Researcher: The target is a muconolactone isomerase domain-containing protein from Bacteroidota: MNRIILNITCELDKVPNIDVLLPKEFARGEELKQEGVLEHLFLKDNRMGAVLVFKDVDEARAQKIATSFPLFKYFEIDYIIADKLY

The starting binder is a nanobody: QVQLVESGGGLVQPGGSLRLSCAASGFTIRDNIMGWYRQAPGKQRELVARFLFDSPGYYADSVKGRFTISGDNAKNTVYLQMNSLKPEDTAVYYCNALSVRPTPNPEDQQYWGQGTQVTVSS

Structure prediction before any mutation:
């Protein structure tokens, strides 16, 4: 079953209003989790980004959903199409 | 239970120095964006400086070159060294912690200390 993996880099120190945006970012992530779209969220070890796993969407839909994140304009995203093997 | 306890405020003459401390308990400062904010009477609270995980990440233009934020992970404490103080720096200074981990309740994403008064006057 296909997954869309979002490898997100975000320089949090470059976001002036991170105190306003980050809670909204996680609230948006929770909405997507409840909708069944956001399957997994991984915080990178350096804390300057995340890896998201979307399910039940194609790449075009994943790209559109990504624009709904409050931090989107600060993101660099690599999209990876992968099969979940187990 | 999460607590942020500020200390080090006081009355100081223009040109003087103060060092503020923010001791954290109930979480580690490494998993939070730590910040110092200030609020003068009748004004909005403004961001002064941020410490991101292991290094400074932001200074307001009004304090650059005069204030230095630092962190001590072993003591779970963040500091604000304030040099060359001006009357315009007079405010209540608040410590803030913003979690970089999602929380079940949005209200737990961010915590504030109770504040410490800094007064710069002749």
């Amino acid at each position: 079953m296909n997954r869309i993996i979002l490898n997100i880099t975000c320089e949090l120190d470059k976001v002036p209003n991170i105190d306003v945006l980050l809670p909204k970012e996680f609230a948006r992530g929770e909405e997507l989790k409840q909708e069944g779209v956001l399957e997994h969220l991984f915080l990178k070890d350096n804390r300057m980004g995340a890896v998201l796993v979307f399910k039940d969407v194609d790449e075009a839909r994943a790209q559109k959903i990504a624009t709904s994140f409050p931090l989107f304009k600060y993101f660099e995203i690599d999209y990876i199409i992968a099969d979940k093997l187990y | 239970q999460v607590q942020l306890v500020e200390s080090g405020g006081g009355l100081v003459q223009p040109g003087g120095s103060l060092r503020l401390s923010c001791a954290a308990s109930g979480f580690t400062i490494r998993d939070n964006i730590m910040g110092w904010y200030r609020q003068a009477p009748g004004k909005q609270r403004e961001l002064v400086a941020r410490f991101l995980f292991d290094s400074p990440g932001y200074y307001a233009d009004s304090v650059k070159g005069r204030f230095t934020i630092s962190g001590d992970n072993a003591k779970n404490t963040v500091y604000l060294q304030m040099n060359s103080l001006k009357p315009e720096d007079t405010a209540v200074y608040y410590c803030n912690a913003l979690s970089v981990r999602p929380t079940p309740n949005p209200e737990d994403q961010q915590y504030w200390g109770q504040g410490t008064q800094v007064t710069v006057s002749s």

With each chain numbered sequentially, what does the site look like?

Modeller: The target offers nonpolar L12, I18, L22, P23, F26 and M48 among charged D13, D19 and R47. The binder's I33, L52, F53, L98, P102 and Q109 cover that nonpolar surface, while its D31 and R50 form salt bridges with target R47 and D19. All structures and binding effects here are computational predictions, not measurements.

Researcher: Taking this design as the template, our running best, what does I33W/L98Y/V100A do?

Modeller: Predicted affinity falls sharply. In CDR1, I33 rests on target L12 and I18; in CDR3, L98 meets target I18, D19, L22 and P23, while V100 is peripheral. The candidate has no reliable pose, perhaps because the aromatics crowd the site.

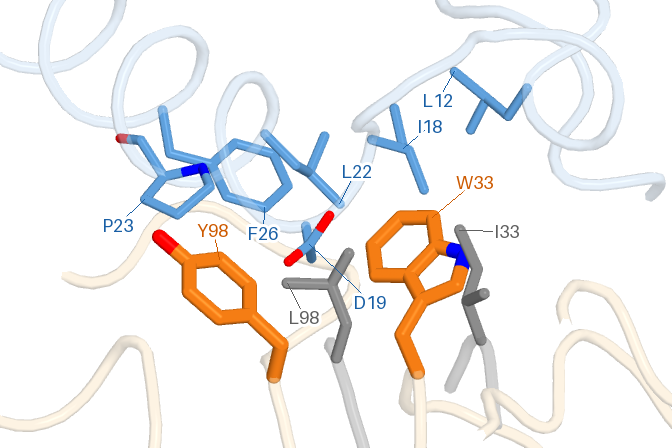
L98Y and I33W near target L12, I18, L22 and F26, with old side chains gray, new ones orange and target residues blue. Throughout, dashed lines are the polar contacts of just the one model drawn; a bond that most other predictions lack is treated as absent in the text.

Researcher: What about R50F/P102V/Q109A?

Modeller: It is inferior by the score, and docks differently. CDR2's R50 gives up its salt bridge to target D19 and hydrogen bonds to the V15 and P16 backbone, which phenylalanine cannot make. F50 lands on target P23 and F26, formerly covered by CDR3's Q109 and P102.

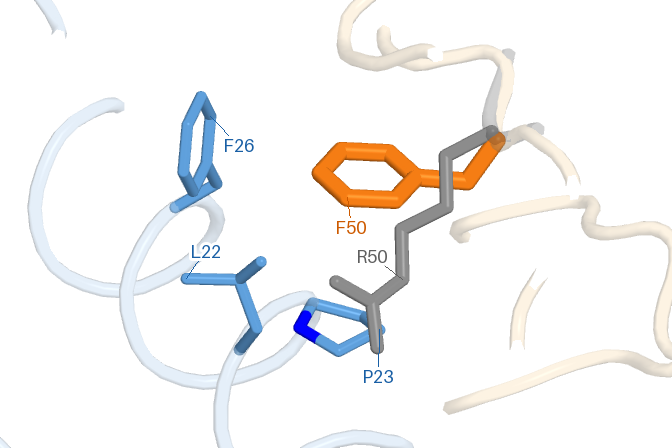
R50F near target L22, P23 and F26, with the old binder superposed on the new pose.

Researcher: And P104D alone, in CDR3?

Modeller: The modelled interaction gets stronger, so this becomes the template. Neither side chain holds a target contact, suggesting an indirect effect, possibly through loop flexibility. Binder I33 and L52 gain contacts with target D13, including a backbone hydrogen bond from L52, while F53 leaves target L12, R47 and M48.

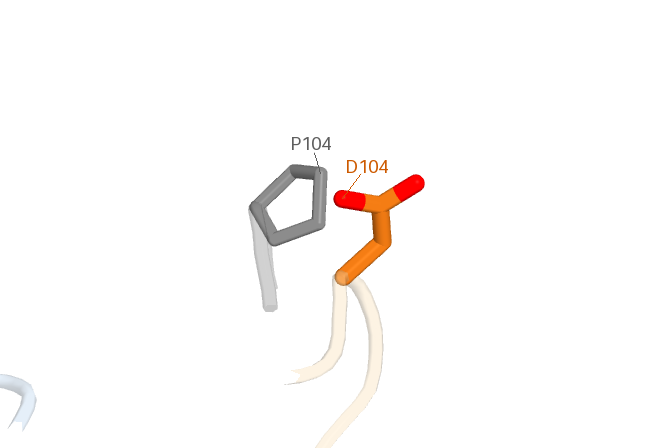
P104D, with no target residue close enough to draw.

Researcher: How does R50N/G57F/P102L compare?

Modeller: It is predicted to bind more weakly. In CDR2, the shorter N50 loses arginine's bonds to the target backbone, and F57 trades glycine's backbone bond to target D13 for contact with F26 and A27. The pose changes, taking binder 102 from target F26 to N46 and R47.

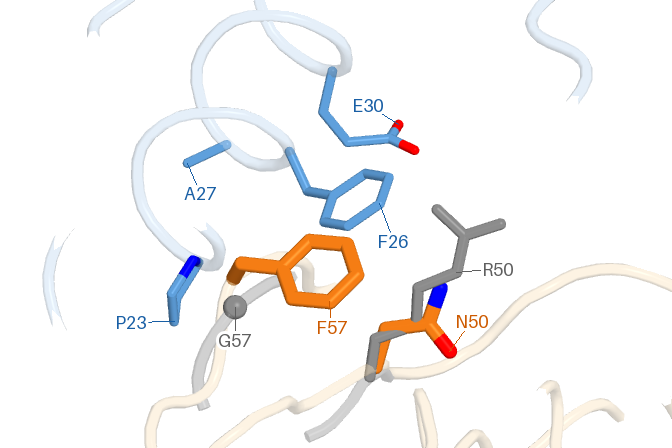
G57F and R50N near target P23, F26, A27 and E30, with the old binder superposed on the new pose.

Researcher: What happens with D31T/L52I/S99G?

Modeller: Predicted affinity drops steeply, with no dependable pose. Threonine removes CDR1's charge partner for target R47, and isoleucine's earlier branching may fit poorly where L52 meets target D13, R47 and M48. CDR3's S99 only grazes the target.

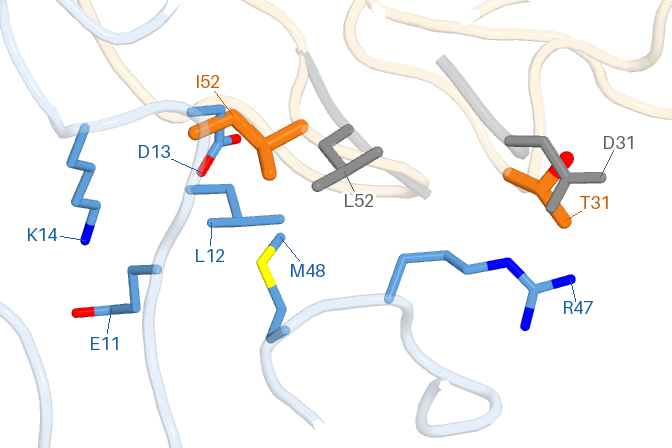
L52I and D31T near target D13, R47 and M48, superposed on the template's pose.

Researcher: And R30F/S99G/V100I?

Modeller: This is expected to reduce affinity. In CDR1, F30 leans on target R47 but forfeits arginine's salt bridge and hydrogen bond to D45, a plausible cost. I100 exchanges target L12 for L43, and G99 stays marginal.

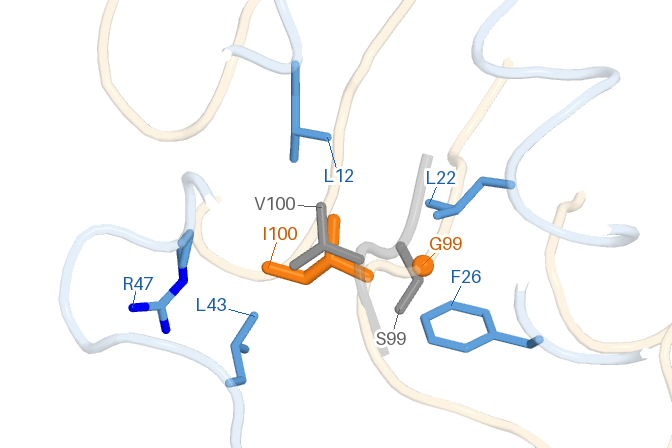
V100I and S99G near target L12, L43 and R47.

Researcher: What does R30K/I33T/F53N give?

Modeller: A far inferior candidate by the score, without a trustworthy pose. Lysine keeps the charge, but the other mutations put smaller, polar groups where I33 meets target L12 and I18 and CDR2's F53 meets target D45 and N46. Lost packing may contribute.

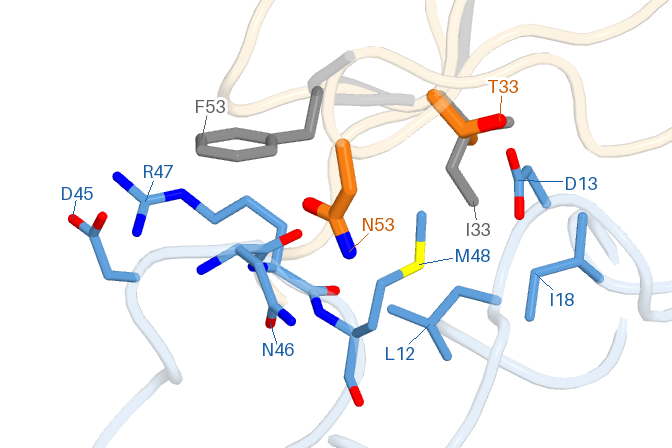
F53N and I33T near target L12, I18, D45 and N46, superposed on the template's pose.

Researcher: How about F53I/S55T/R101W?

Modeller: The modelled interaction gets much weaker. I53 leaves target D45 and N46, though T55 in CDR2 gains a hydrogen bond to target D13. CDR3's W101 keeps target L43 and removes a positive charge beside R47. These mixed changes don't explain so large a loss.

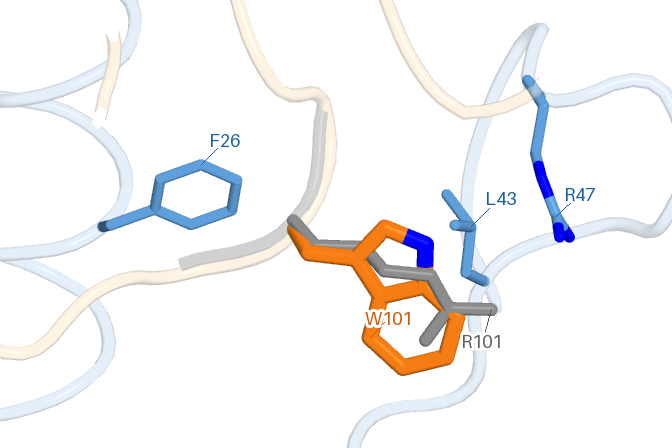
R101W near target F26, L43 and R47.

Researcher: And R30N/G57K/P102K?

Modeller: It is expected to reduce affinity greatly, and no convincing pose emerges. Asparagine cannot form a salt bridge with target D45, and lysines replace both the glycine bonded to target D13 and the proline against F26. Any of these could matter.

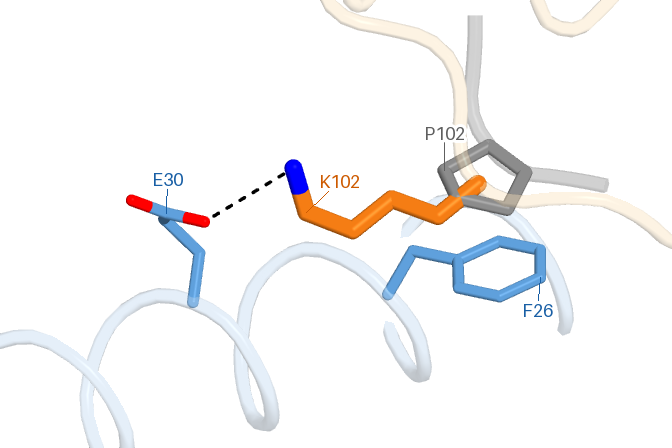
P102K near target F26 and E30.

Researcher: What about R30Y/G57Q/R101Y?

Modeller: Predicted affinity falls a long way. Y101 hydrogen-bonds to target R47, but Y30 loses target D45, and Q57 merely touches target D13 where glycine bonded through its backbone. Those losses seem to outweigh the gain.

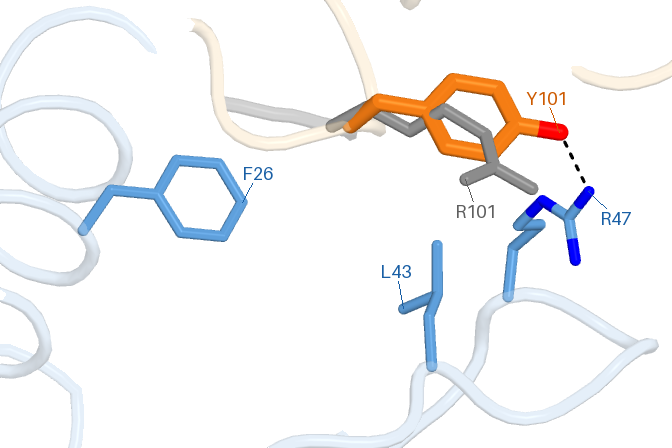
R101Y near target F26, L43 and R47.

Researcher: How does F51Y/P56V/L98D fare?

Modeller: It is predicted to bind far more weakly, with no credible pose. CDR2's F51 and P56 only skim the target, so I suspect D98, which would put a negative charge against target I18, L22 and acidic D19.

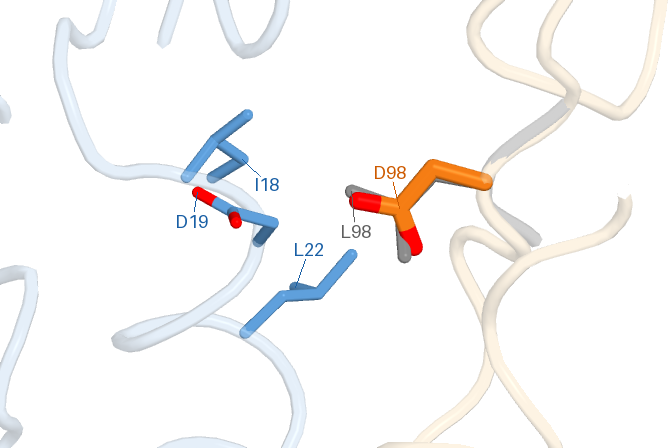
L98D near target I18, D19 and L22, superposed on the template's pose.

Researcher: And D54G/Y58K/Q109M?

Modeller: By the score it is far inferior, and its pose is uncertain. Q109 sits against target F26, but CDR2's D54 and Y58 have little or no contact, so the interface offers no clear cause.

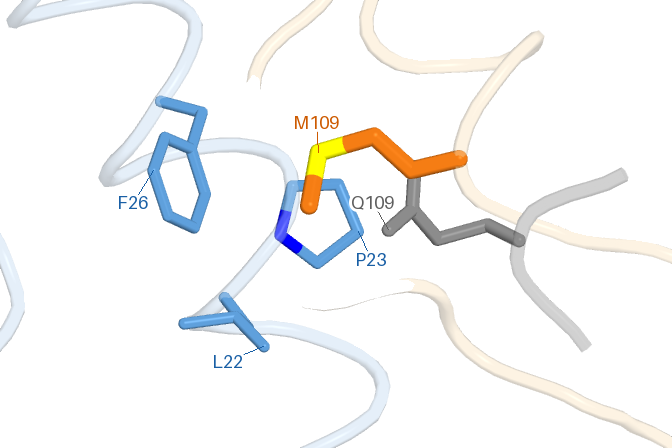
Q109M near target L22, P23 and F26.

Researcher: What does S99T do alone?

Modeller: The modelled interaction weakens considerably. Both side chains just brush target L22 and F26, yet binder I33 and L52 lose contacts with target D13. The added methyl may shift the loops in this template.

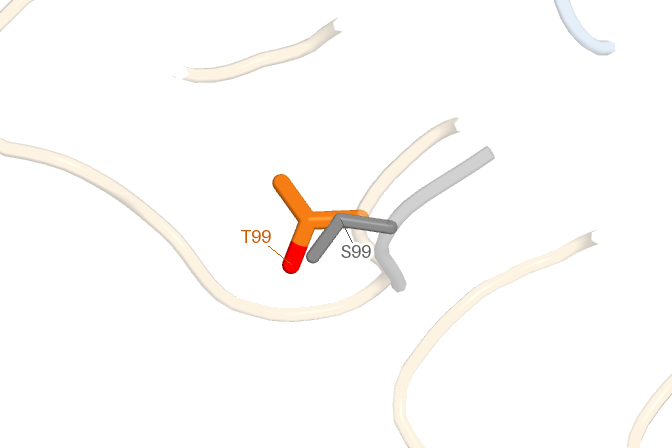
S99T, with no target residue close enough to draw.

Researcher: And Y58K by itself?

Modeller: Predicted affinity falls heavily. Lysine, like tyrosine, makes only glancing contact with target D13, but binder R50 loses its bonds to the target V15 and P16 backbone, suggesting an indirect cost.

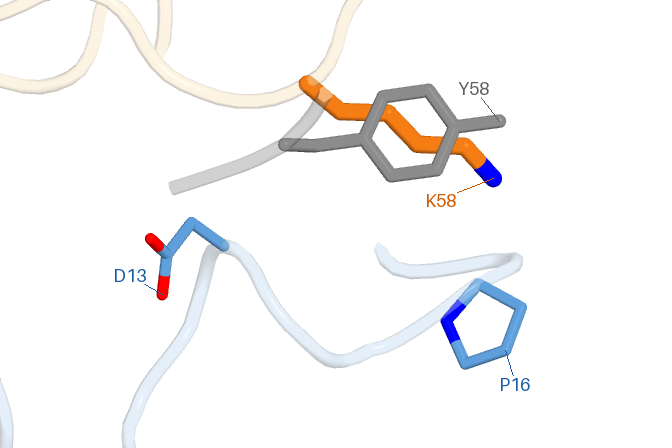
Y58K near target D13 and P16.

Researcher: What about D54G alone?

Modeller: A large reduction in affinity is expected. Position 54 has no lasting contact either way, but binder R30 loses target D45 and I33 loses target L12. Glycine may let this CDR2 rearrange.

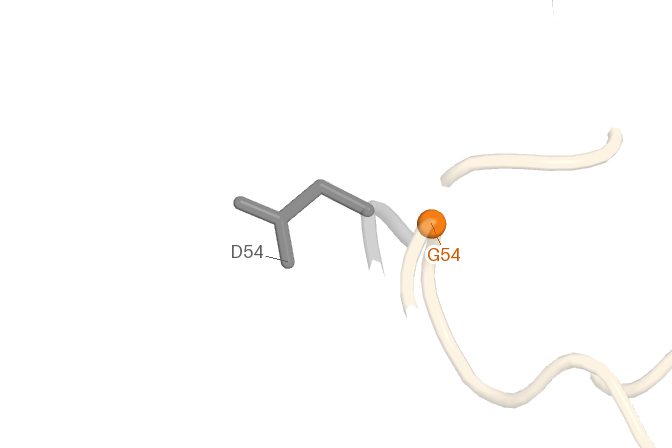
D54G, with the old binder superposed on the new pose and no target residue close enough to draw.

Researcher: How does L52S/G57R/Y58H compare?

Modeller: It is predicted to bind much more weakly. S52 and H58 hydrogen-bond to target R47 and D13, respectively, but leucine's packing disappears, R57 makes no stable contact, and binder R30 loses target D45. The new bonds apparently cannot compensate.

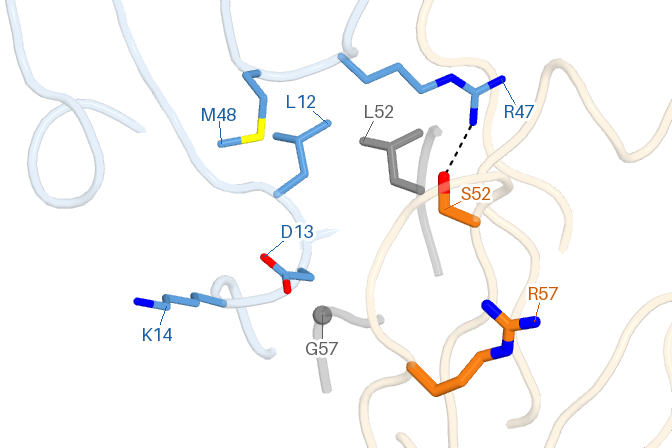
L52S and G57R near target D13, R47 and M48.

Researcher: And F53L/D54G/P56S?

Modeller: Predicted affinity rises, making this the template. L53 leaves target D45 and N46, and G54 still makes no contact, but S56 hydrogen-bonds to target K14. Binder R50 and S55 gain bonds to target D13 as G57 loses its own. Since D54G alone scores poorly, the combination probably reshapes CDR2 to suit this polar edge.

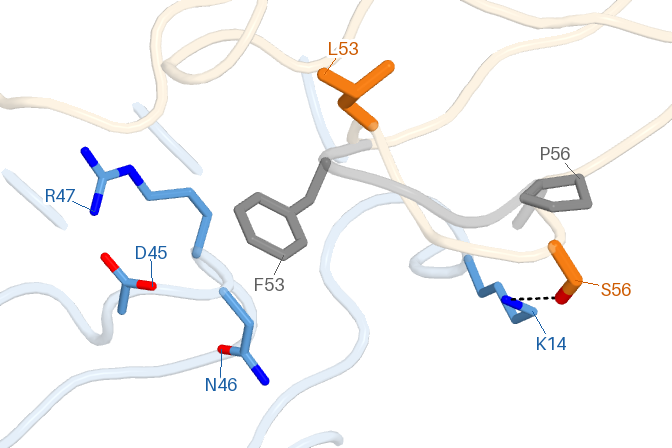
F53L and P56S near target K14, D45, N46 and R47.

Researcher: What does Y58K/S99T/Q109L do?

Modeller: It is expected to enhance affinity and becomes the template. L109 covers target P23 as well as F26, a nonpolar patch that should suit leucine, while K58 and T99 remain marginal. Both of those score poorly alone in the previous template, so context seems important, and no mutation can take sole credit.

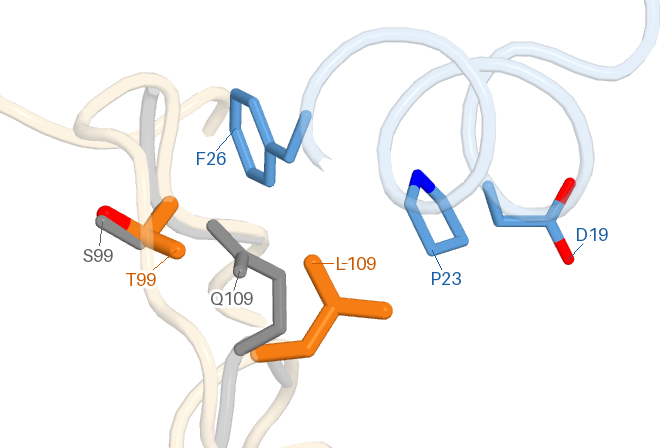
Q109L and S99T near target D19, P23 and F26.

Researcher: Which design is best overall?

Modeller: That candidate, far superior to the start by the score and with a confidently predicted interface. It carries F53L/D54G/P56S/Y58K/S99T/P104D/Q109L: QVQLVESGGGLVQPGGSLRLSCAASGFTIRDNIMGWYRQAPGKQRELVARFLLGSSGKYADSVKGRFTISGDNAKNTVYLQMNSLKPEDTAVYYCNALTVRPTDNPEDLQYWGQGTQVTVSS

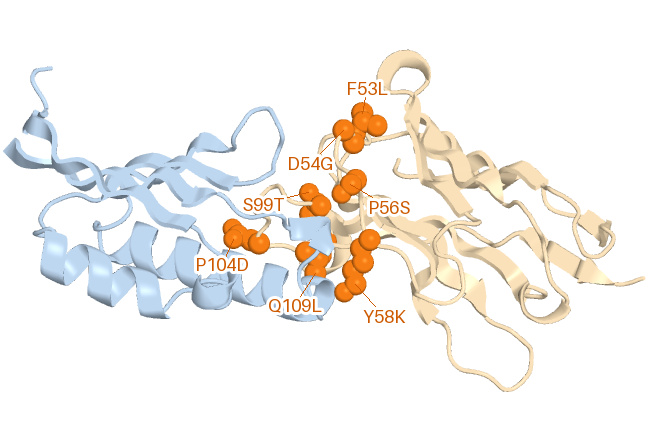
The final complex, with the target pale blue, the binder pale orange and side chains that differ from the start as orange spheres.

Researcher: So what does this target want from a binder?

Modeller: The predictions favor moderately sized nonpolar side chains: binder I33, L98 and V100 over target L12, I18 and L22, L52 against target D13 and R47, and P102 and L109 on target F26. Around them, they favor binder R30 and D31 pairing with target D45 and R47, R50 bonding to the target backbone, and small serines at 55 and 56 bonding to target D13 and K14.

They disfavor candidates that put aromatic or polar residues at binder 33 or 98, replace R30 or R50, or enlarge G57, although those mutations never appear alone. Positions with little contact, such as 54, 58, 99 and 104, also affect predicted affinity, so judge each in the loop context it will actually have.